The target was an RNA recognition motif.

Target sequence: MQENNKLYVGNLPYTIDDDALANLFAGIEGVEVAEAKVIIDKFSGRSKGFGFVTVANDEMAQVAITAMNGKEVEGREIVVNIAKPMTNRDDRRPSGGGRQNYGRTYR

Starting nanobody, numbered sequentially along the chain: QVQLVESGGGLVQAGGSLRLSCTASGYGFSIYDMAWYRQAPGKERELVAAISSDGRADYADSVKGRFTISRDNTKNTVSLQMDSLKPEDTAVYYCNADSLNRAVYSYQNFWGQGTQVTVSS

The two are predicted to dock like this:
Amino acid sequence: MQENNKLYVGNLPYTIDDDALANLFAGIEGVEVAEAKVIIDKFSGRSKGFGFVTVANDEMAQVAITAMNGKEVEGREIVVNIAKPMTNRDDRRPSGGGRQNYGRTYR
Amino acid sequence: QVQLVESGGGLVQAGGSLRLSCTASGYGFSIYDMAWYRQAPGKERELVAAISSDGRADYADSVKGRFTISRDNTKNTVSLQMDSLKPEDTAVYYCNADSLNRAVYSYQNFWGQGTQVTVSS
Repeated sequence: MQENNKLYVGNLPYTIDDDALANLFAGIEGVEVAEAKVIIDKFSGRSKGFGFVTVANDEMAQVAITAMNGKEVEGREIVVNIAKPMTNRDDRRPSGGGRQNYGRTYR
Repeated sequence: QVQLVESGGGLVQAGGSLRLSCTASGYGFSIYDMAWYRQAPGKERELVAAISSDGRADYADSVKGRFTISRDNTKNTVSLQMDSLKPEDTAVYYCNADSLNRAVYSYQNFWGQGTQVTVSS
């Protein structure tokens, strides 16, 4: 909960989905991906061109930023930085599936 | 920070109509994209209808021609008029508001608690 282990990933090719985003970061030596989520455009149902990746700890987040920020993915130079937590954590997403612990830290 | 409260759910016969309403408390309603999602038991949540901050509406194919989304920025409400209801429309319906703050890489995404819609055959 006190760790900066969530990454904003921007300028993504619109073809990248949750699984592809996770795979991009899982390929980095020393990085364990806990969750990846691409934000969907409500109007088209397609990617908004950004998402979030949660890794196991803040050290892994720094490794991931160093490896991926500015990298070319399918012709686009992606942006990777530390993200602020989602502002609606106490309002948690209704789906509640295996993703309910992503983006949360417990004491 | 925004709180969303849905109303208008209930039990209705197939072919009937319901009007859902979602009232937002807090500042900045006019900057959010608003949407209705639904989730039936054992299914993933799905987008039903969305309306942008500037009033552009879009719909899932399964509800086009039957559902109408609208917003009133002076009353901080988004509504979903649901006509020609089918048993397949039975679900918990959720109001959603979102906006990306690019200055701090913060995605604001708020959900209501949901309102049950049950369509009997």

All structures and binding outcomes described here were predicted by computer, and none was measured in an assay.

The first candidate combined Leu100→Tyr, Val104→Phe and Tyr105→Thr in the nanobody's CDR3. Leu100 had rested against the target's Phe50, Val104 against its Lys84, and Tyr105 against its Tyr8 and Asn81. The set was predicted to be damaging, so the starting design remained the baseline. No reliable binding arrangement emerged, leaving it unclear whether the added bulk or the lost ring at 105 mattered more.

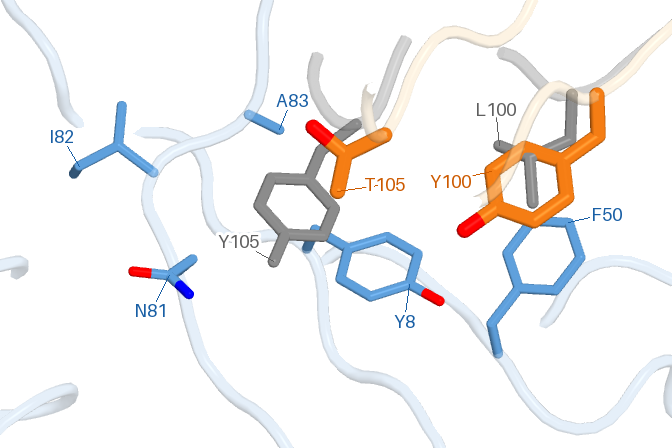
Tyr105→Thr and Leu100→Tyr are overlaid on the earlier pose near target Tyr8, Phe50 and Asn81, with old side chains gray, new ones orange and target residues blue. Only one of the repeated predictions is pictured each time, with dashes for its possible hydrogen bonds; the discussion ignores those that don't recur across predictions.

Ala50→Gln in CDR2 came with Phe110→Leu in CDR3. Ala50 had touched the target's Lys42 and Phe43, while Phe110 had no lasting contact. Predicted binding was essentially unchanged, and the tolerated pair was not adopted. Gln50 hydrogen-bonded to target Asp41 and stayed against Phe43. As the pose shifted, the nanobody's Asp33 gained a salt bridge to target Lys48, but its Ser52 and Leu100 lost their contacts, so gains and losses may have cancelled.

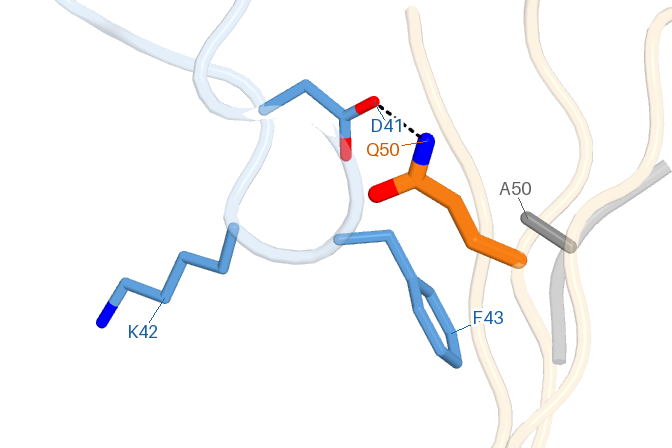
Ala50→Gln is shown with target Asp41, Lys42 and Phe43.

Asp58→Glu lengthened a CDR2 side chain that lay against target Phe43, and Asn109→Ser shortened a CDR3 residue with no stable contact. This candidate was predicted to bind worse than the baseline. Its placement was too uncertain for contacts to explain the result.

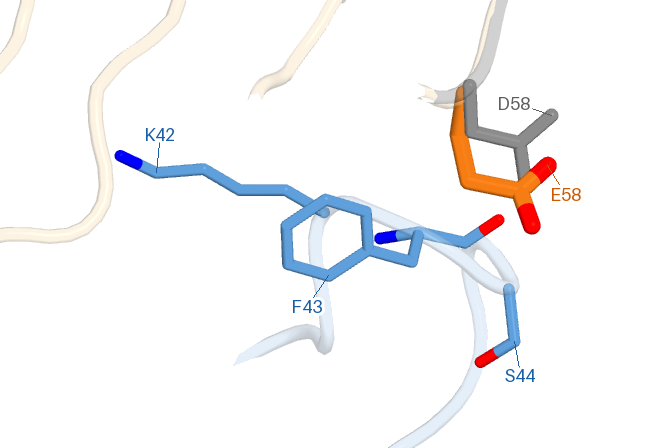
Asp58→Glu is overlaid on the earlier pose beside target Lys42, Phe43 and Ser44.

Ala50→Ser added a hydroxyl next to the target's Lys42 and Phe43, while Arg102→Thr replaced a CDR3 residue that only grazed target Tyr8. Worse binding was predicted, with no dependable pose. Since glutamine had been tolerated at 50, polarity there was not an obvious explanation.

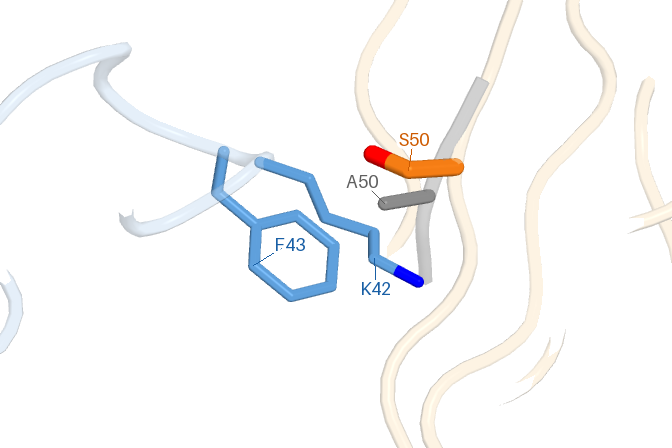
Ala50→Ser is shown beside target Lys42 and Phe43.

Asp58→Glu and Phe110→Leu returned, now with Asp98→Arg in CDR3. Asp58 had touched target Phe43, Phe110 had no steady partner, and Asp98 had formed salt bridges with the target's Lys42 and Lys48. The combination was predicted to be damaging and could not be placed with confidence. A positive charge facing those lysines would plausibly be repelled, although Glu58 had already appeared in a weaker candidate.

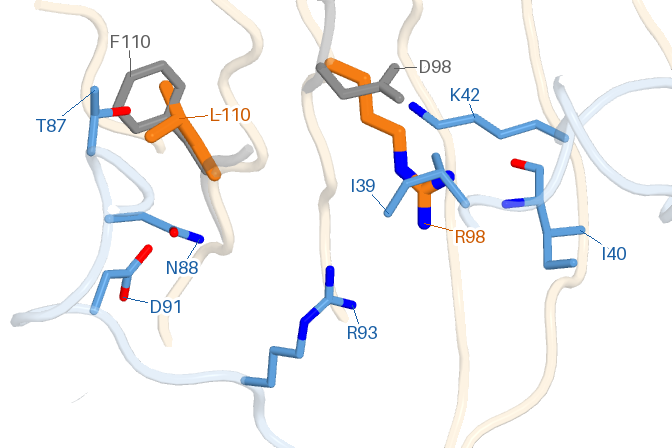
Asp98→Arg and Phe110→Leu are overlaid on the earlier pose, with target residues including Ile39, Lys42 and Asp91.

Asp58→Tyr put a ring at the position beside target Phe43, and Tyr107→Gln removed a CDR3 ring that had covered the target's Ile39, Phe50 and Phe52. The pair was predicted to bind worse, and no trustworthy complex resulted. Glutamine was probably a poor cover for that hydrophobic patch, though Tyr58 may have contributed.

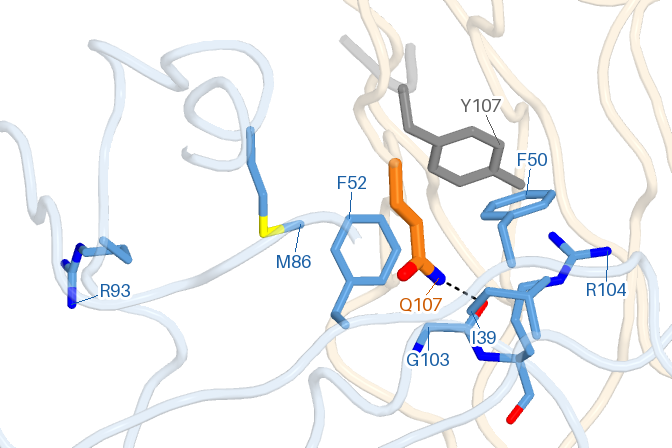
Tyr107→Gln is shown with target residues including Ile39, Phe50 and Phe52.

Val104→Thr and Phe110→Arg changed one residue that leaned on target Lys84 and another that made no lasting contact. Together they were predicted to be advantageous, and the candidate became the baseline. In a different pose, Thr104 kept the contact with Lys84 and added a hydrogen bond between their backbones, while Arg110 remained unengaged. That bond did not use the new hydroxyl, so any benefit from either substitution may have come through the way the loop sat.

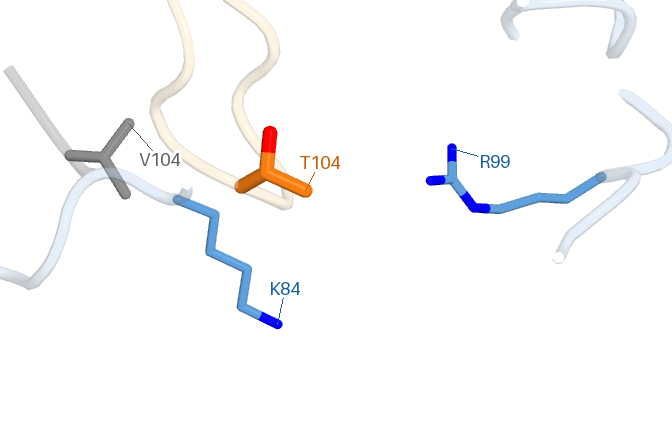
Val104→Thr is shown with target Lys84 and Arg99, the old binder overlaid on the new pose.

Tyr27→Gly, Gly28→Tyr and Asp33→Gly reworked CDR1. In the new baseline, Tyr27 lay along target residues Asp91 to Arg93, and Gly28 skimmed Arg93. Asp33 engaged the target's Lys42, Phe43 and Lys48. The prediction was for worse binding. Tyr28 took over the contact with the target's tail, including a backbone hydrogen bond to Asp91, but Gly33 held nothing. The nanobody's Ala35 and Ala50 also left target Lys42, and its Ser52 left Phe43. The tail apparently could not compensate for a looser grip on that loop.

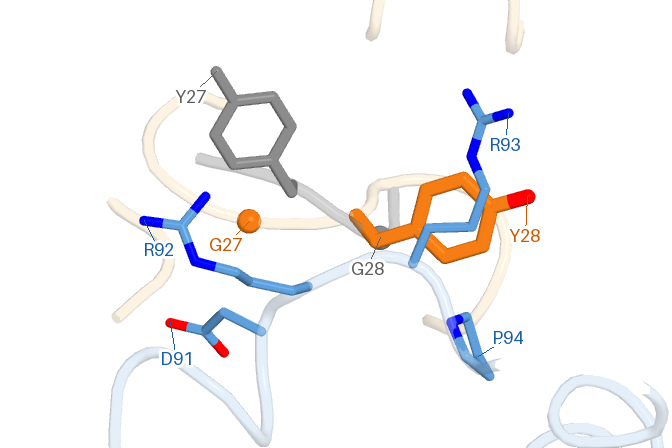
Gly28→Tyr and Tyr27→Gly are shown with target Asp91, Arg92, Arg93 and Pro94, the old binder overlaid on the new pose.

Ser106→Asp and Tyr107→Lys introduced neighboring charges into CDR3. Ser106 had lightly touched the target's Lys84 and Met86, and Tyr107 had covered its Ile39, Phe50 and Phe52. This pair was predicted to be severely damaging, with no credible pose. The cost of burying charge against a hydrophobic surface was a likely cause.

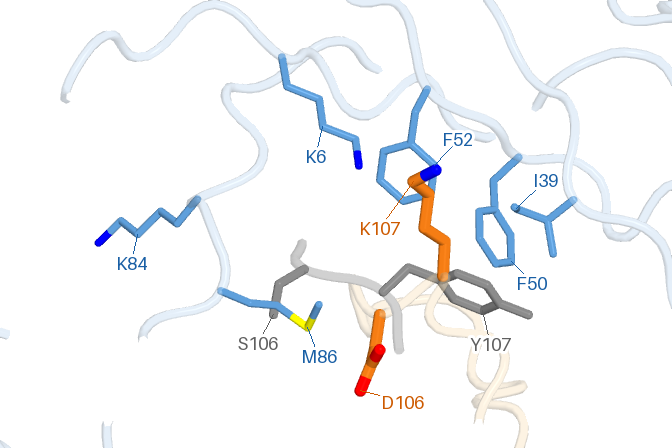
Tyr107→Lys and Ser106→Asp are overlaid on the earlier pose near target Ile39, Phe50, Phe52, Lys84 and Met86.

Asp58→Val, Leu100→Phe and Gln108→Met made three positions more hydrophobic or aromatic. Asp58 now only brushed target Phe43, Leu100 met the target's Tyr8 and Phe50, and Gln108 lay against its Met86. The candidate was predicted to bind better, and all three substitutions entered the baseline. Val58 settled against Phe43, Phe100 extended its reach to Phe52, and Met108 stayed on Met86. The pose shifted, and the nanobody's Asp33 lost its salt bridge to target Lys48. Better matching of nonpolar surfaces probably outweighed that loss, though no single substitution could be credited.

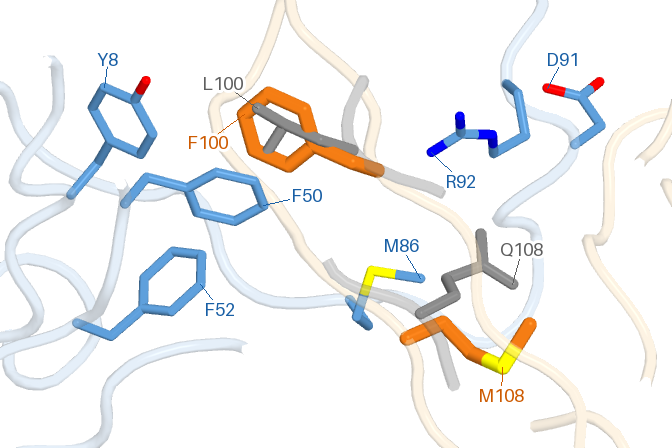
Leu100→Phe and Gln108→Met are shown with target residues including Tyr8, Phe50, Phe52 and Met86.

The next candidate carried Asp98→Gln, Phe100→Leu and Asn101→Leu. Asp98 had paired with target Lys42, Phe100 had spanned the target's Tyr8, Phe50 and Phe52, and Asn101 had been free. These substitutions were predicted to be damaging. Gln98 offered Lys42 only a neutral hydrogen bond, Leu100 fell short of Phe52, and Leu101 found no partner. The nanobody's Asn96 also lost its hydrogen bond to Lys42. Its Asp33 regained the salt bridge to target Lys48, which apparently did not make up for these losses.

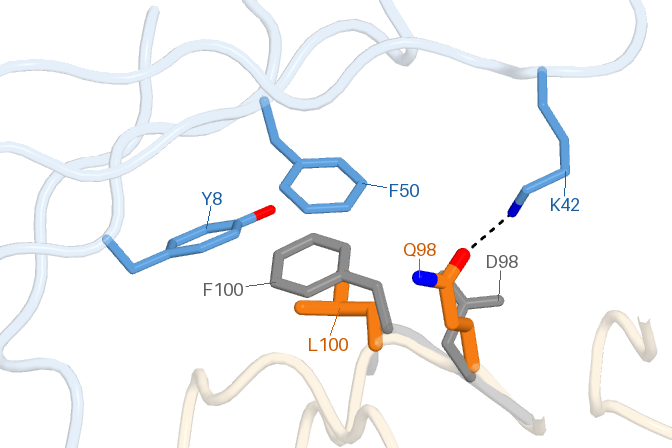
Phe100→Leu and Asp98→Gln are shown with target Tyr8, Lys42 and Phe50, the old binder overlaid on the new pose.

Ser99→Gln enlarged a CDR3 residue with no stable contact, and Thr104→Leu replaced the one that lay against target Lys84 and bonded to its backbone. Binding was predicted to be worse. Yet Leu104 kept those interactions and also reached target Met86, while Gln99 stayed free. The pose moved, but the contacts did not account for the decline.

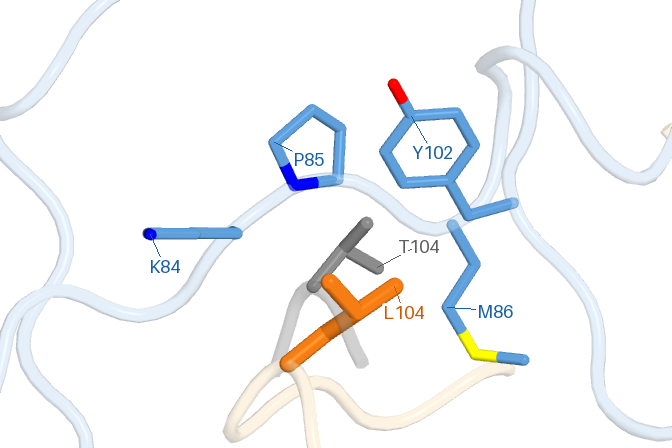
Thr104→Leu is shown with target Lys84, Pro85, Met86 and Tyr102.

Ile31→Arg in CDR1 was paired with Asn101→Gln in CDR3. Ile31 had made glancing contact with the target's Gly103 and Tyr106, and Asn101 had no steady partner. The pair was predicted to be advantageous and was carried into the baseline. Arg31 made no lasting contact, but the longer Gln101 reached target Met86. With a shift in pose, the nanobody's Ser106 gained a hydrogen bond to the backbone of target Lys84. A closer fit along this stretch was a plausible reason, although an indirect role for Arg31 could not be excluded.

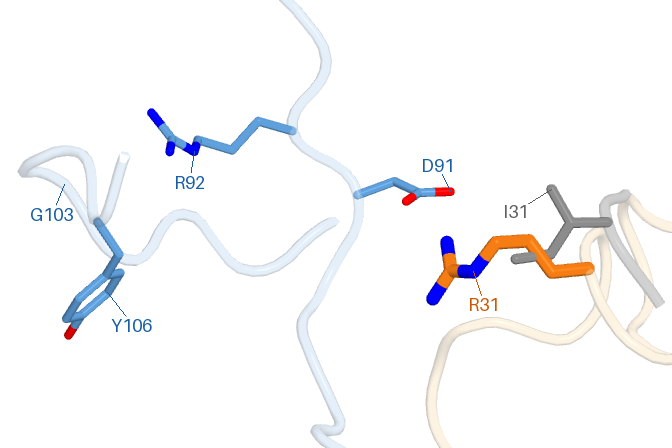
Ile31→Arg is shown with target Asp91, Arg92, Gly103 and Tyr106.

Val58→Asp, Phe100→Leu and Met108→Glu altered the residues facing, respectively, the target's Phe43, its Tyr8, Phe50 and Phe52 cluster, and its Met86. This candidate was predicted to bind far worse. Asp58 and Glu108 kept the same neighbors but presented carboxylates to nonpolar side chains, and Leu100 again missed Phe52. The nanobody's Arg102 gained a hydrogen bond to target Tyr8, while its Asp33 left Phe43. Much of the interface persisted, suggesting that its chemistry had become less suitable.

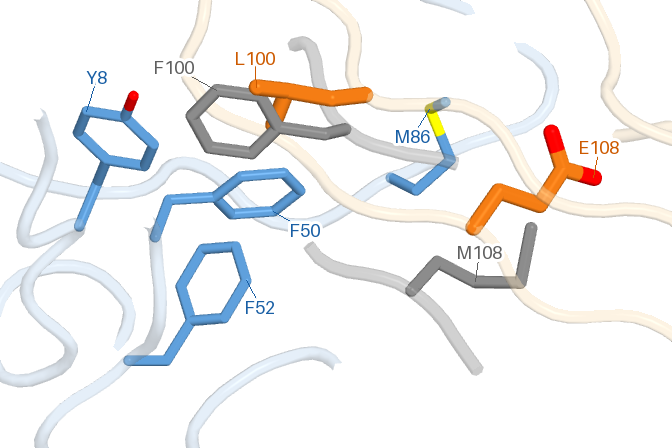
Phe100→Leu and Met108→Glu are shown with target Tyr8, Phe50, Phe52 and Met86.

Ser99→Asp placed a charge at a position that now grazed target Met86, and Tyr107→Phe removed the hydroxyl from the ring on the target's Ile39 and Phe52. The predicted effect was strongly damaging. Phe107 retained those neighbors and added target Phe50, while Asp99 had no stable contact. These changes did not explain so large a drop. The new charge or the missing hydroxyl could have been responsible.

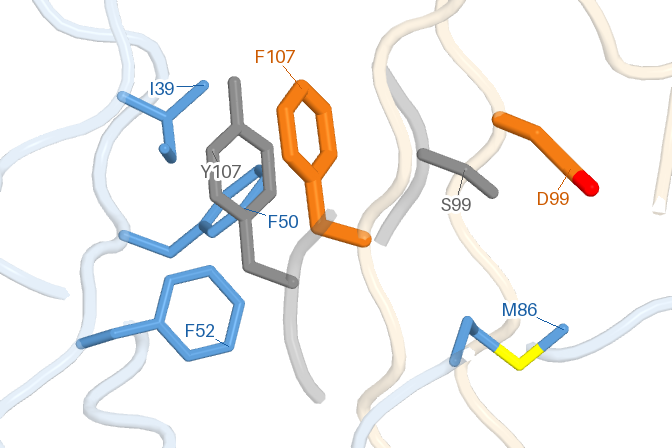
Tyr107→Phe and Ser99→Asp are shown with target Ile39, Phe50, Phe52 and Met86.

Ser106→Ala and Met108→Tyr changed two residues touching target Met86, with Ser106 also hydrogen-bonded to the backbone of target Lys84. Much worse binding was predicted. Ala106, lacking a hydroxyl, lost that bond and only skimmed Lys84, and Tyr108 found no lasting partner. The nanobody's Gln101 also came away from Met86 as the pose shifted. Losing the grip around that methionine probably explained much of the damage.

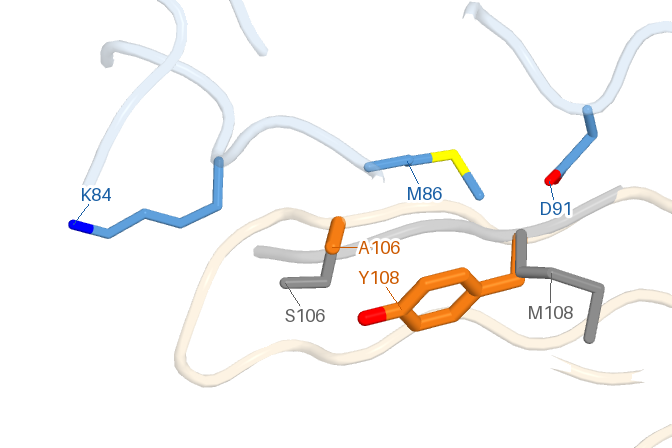
Ser106→Ala and Met108→Tyr are shown with target Lys84, Met86 and Asp91, the old binder overlaid on the new pose.

Tyr105→Asn came with Ser106→Arg. Tyr105 had lain against the target's Tyr8, Asn81 and Ala83 and hydrogen-bonded to Asn81, while Ser106 had engaged its Lys84 backbone and Met86. The substitutions were predicted to be highly damaging. Asn105 retained only Tyr8. Arg106 lay against target Pro85 and Met86 without bonding to Lys84, and the nanobody's Thr104 lost its own backbone bond to that lysine. The segment seemed to depend on hydrogen bonds that mere contact could not replace.

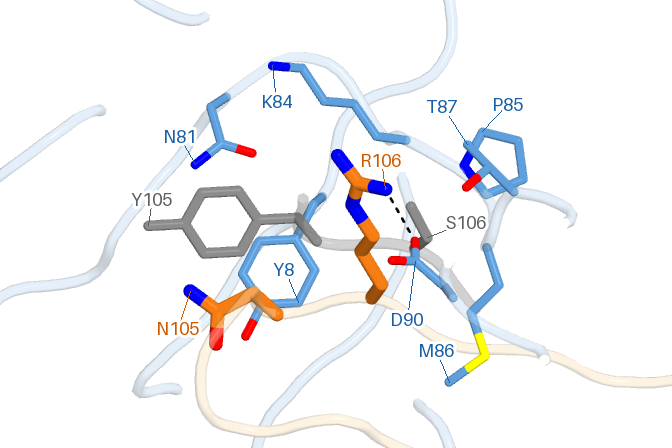
Ser106→Arg and Tyr105→Asn are shown with target residues including Tyr8, Asn81, Lys84, Pro85 and Met86.

Ala50→Leu added bulk beside the target's Lys42 and Phe43, and Tyr105→Phe removed the hydroxyl from the residue bonded to its Asn81. The candidate was predicted to bind much worse than the baseline. Phe105 stayed against target Tyr8 and Asn81 but lost the hydrogen bond and the Ala83 contact. Leu50 hardly reached Lys42, and the nanobody's Asp33, Ala35 and Ser52 all lost hold of that target loop. Branched leucine may have fitted poorly where glutamine had earlier been accommodated, but the two substitutions could not be separated.

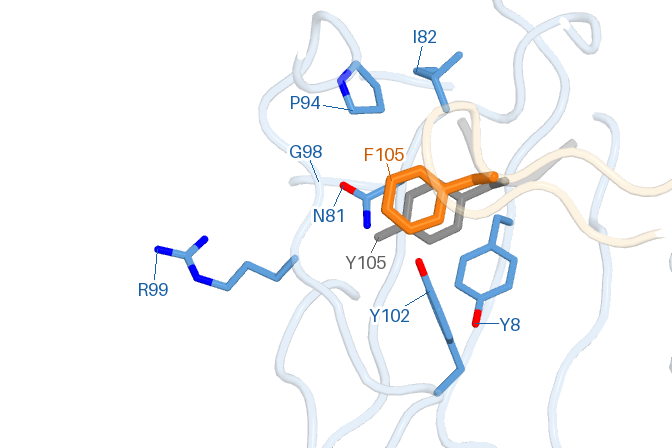
Tyr105→Phe is shown with target residues including Tyr8, Asn81 and Ile82, the old binder overlaid on the new pose.

Tyr27→Asn, Asp98→Tyr and Thr104→Trp were tried together. Tyr27 had rested on target Arg89, Asp98 had formed the salt bridge with target Lys42, and Thr104 had held target Lys84. The set was predicted to be severely damaging, and the nanobody could not be reliably positioned. Removing the charge partner for Lys42 and crowding the space beside Lys84 were both plausible causes.

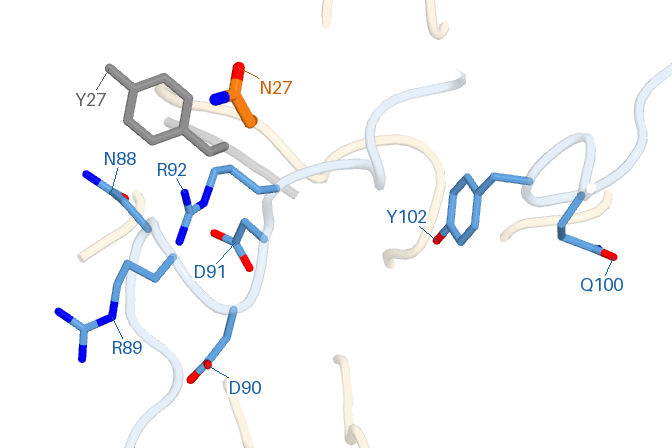
Tyr27→Asn is shown with target residues including Asn88, Arg89, Asp90 and Asp91.

The best design overall was the baseline established by Ile31→Arg and Asn101→Gln, which also carried Asp58→Val, Leu100→Phe, Val104→Thr, Gln108→Met and Phe110→Arg. It was predicted to bind far better than the starting nanobody, with a confidently modelled interface.

Final sequence: QVQLVESGGGLVQAGGSLRLSCTASGYGFSRYDMAWYRQAPGKERELVAAISSDGRAVYADSVKGRFTISRDNTKNTVSLQMDSLKPEDTAVYYCNADSFQRATYSYMNRWGQGTQVTVSS

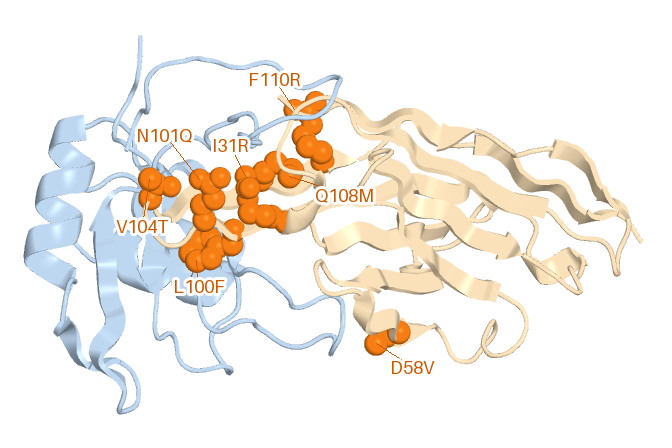
The whole final complex is shown with the target pale blue, the binder pale orange and the side chains that differ from the start as orange spheres.

The predictions favored a CDR3 that covered the target's strands with aromatic rings: Phe100 on the target's Tyr8, Phe50 and Phe52, Tyr107 on its Ile39 and Phe52, and Tyr105 on its Tyr8, Asn81 and Ala83, with a hydrogen bond to Asn81. Along the target's Lys84 backbone, they favored the small polar Thr104 and Ser106, with the flexible, uncharged Gln101 and Met108 beside target Met86. Target Lys42 was best served by the nanobody's acidic Asp98 and hydrogen-bonding Asn96, and target Phe43 by the compact, nonpolar Ala50 and Val58. Extra contact with the target's tail, or a salt bridge to its Lys48, did not ensure better predicted binding.

The predictions disfavored removing the charge at nanobody position 98, placing larger hydrophobic residues at 104, replacing either tyrosine at 105 or 107 even with phenylalanine, giving up Ser106, and setting charges against the target's nonpolar patches. Because every candidate carried several substitutions, these preferences were inferred from combinations, and none was established for a single residue alone.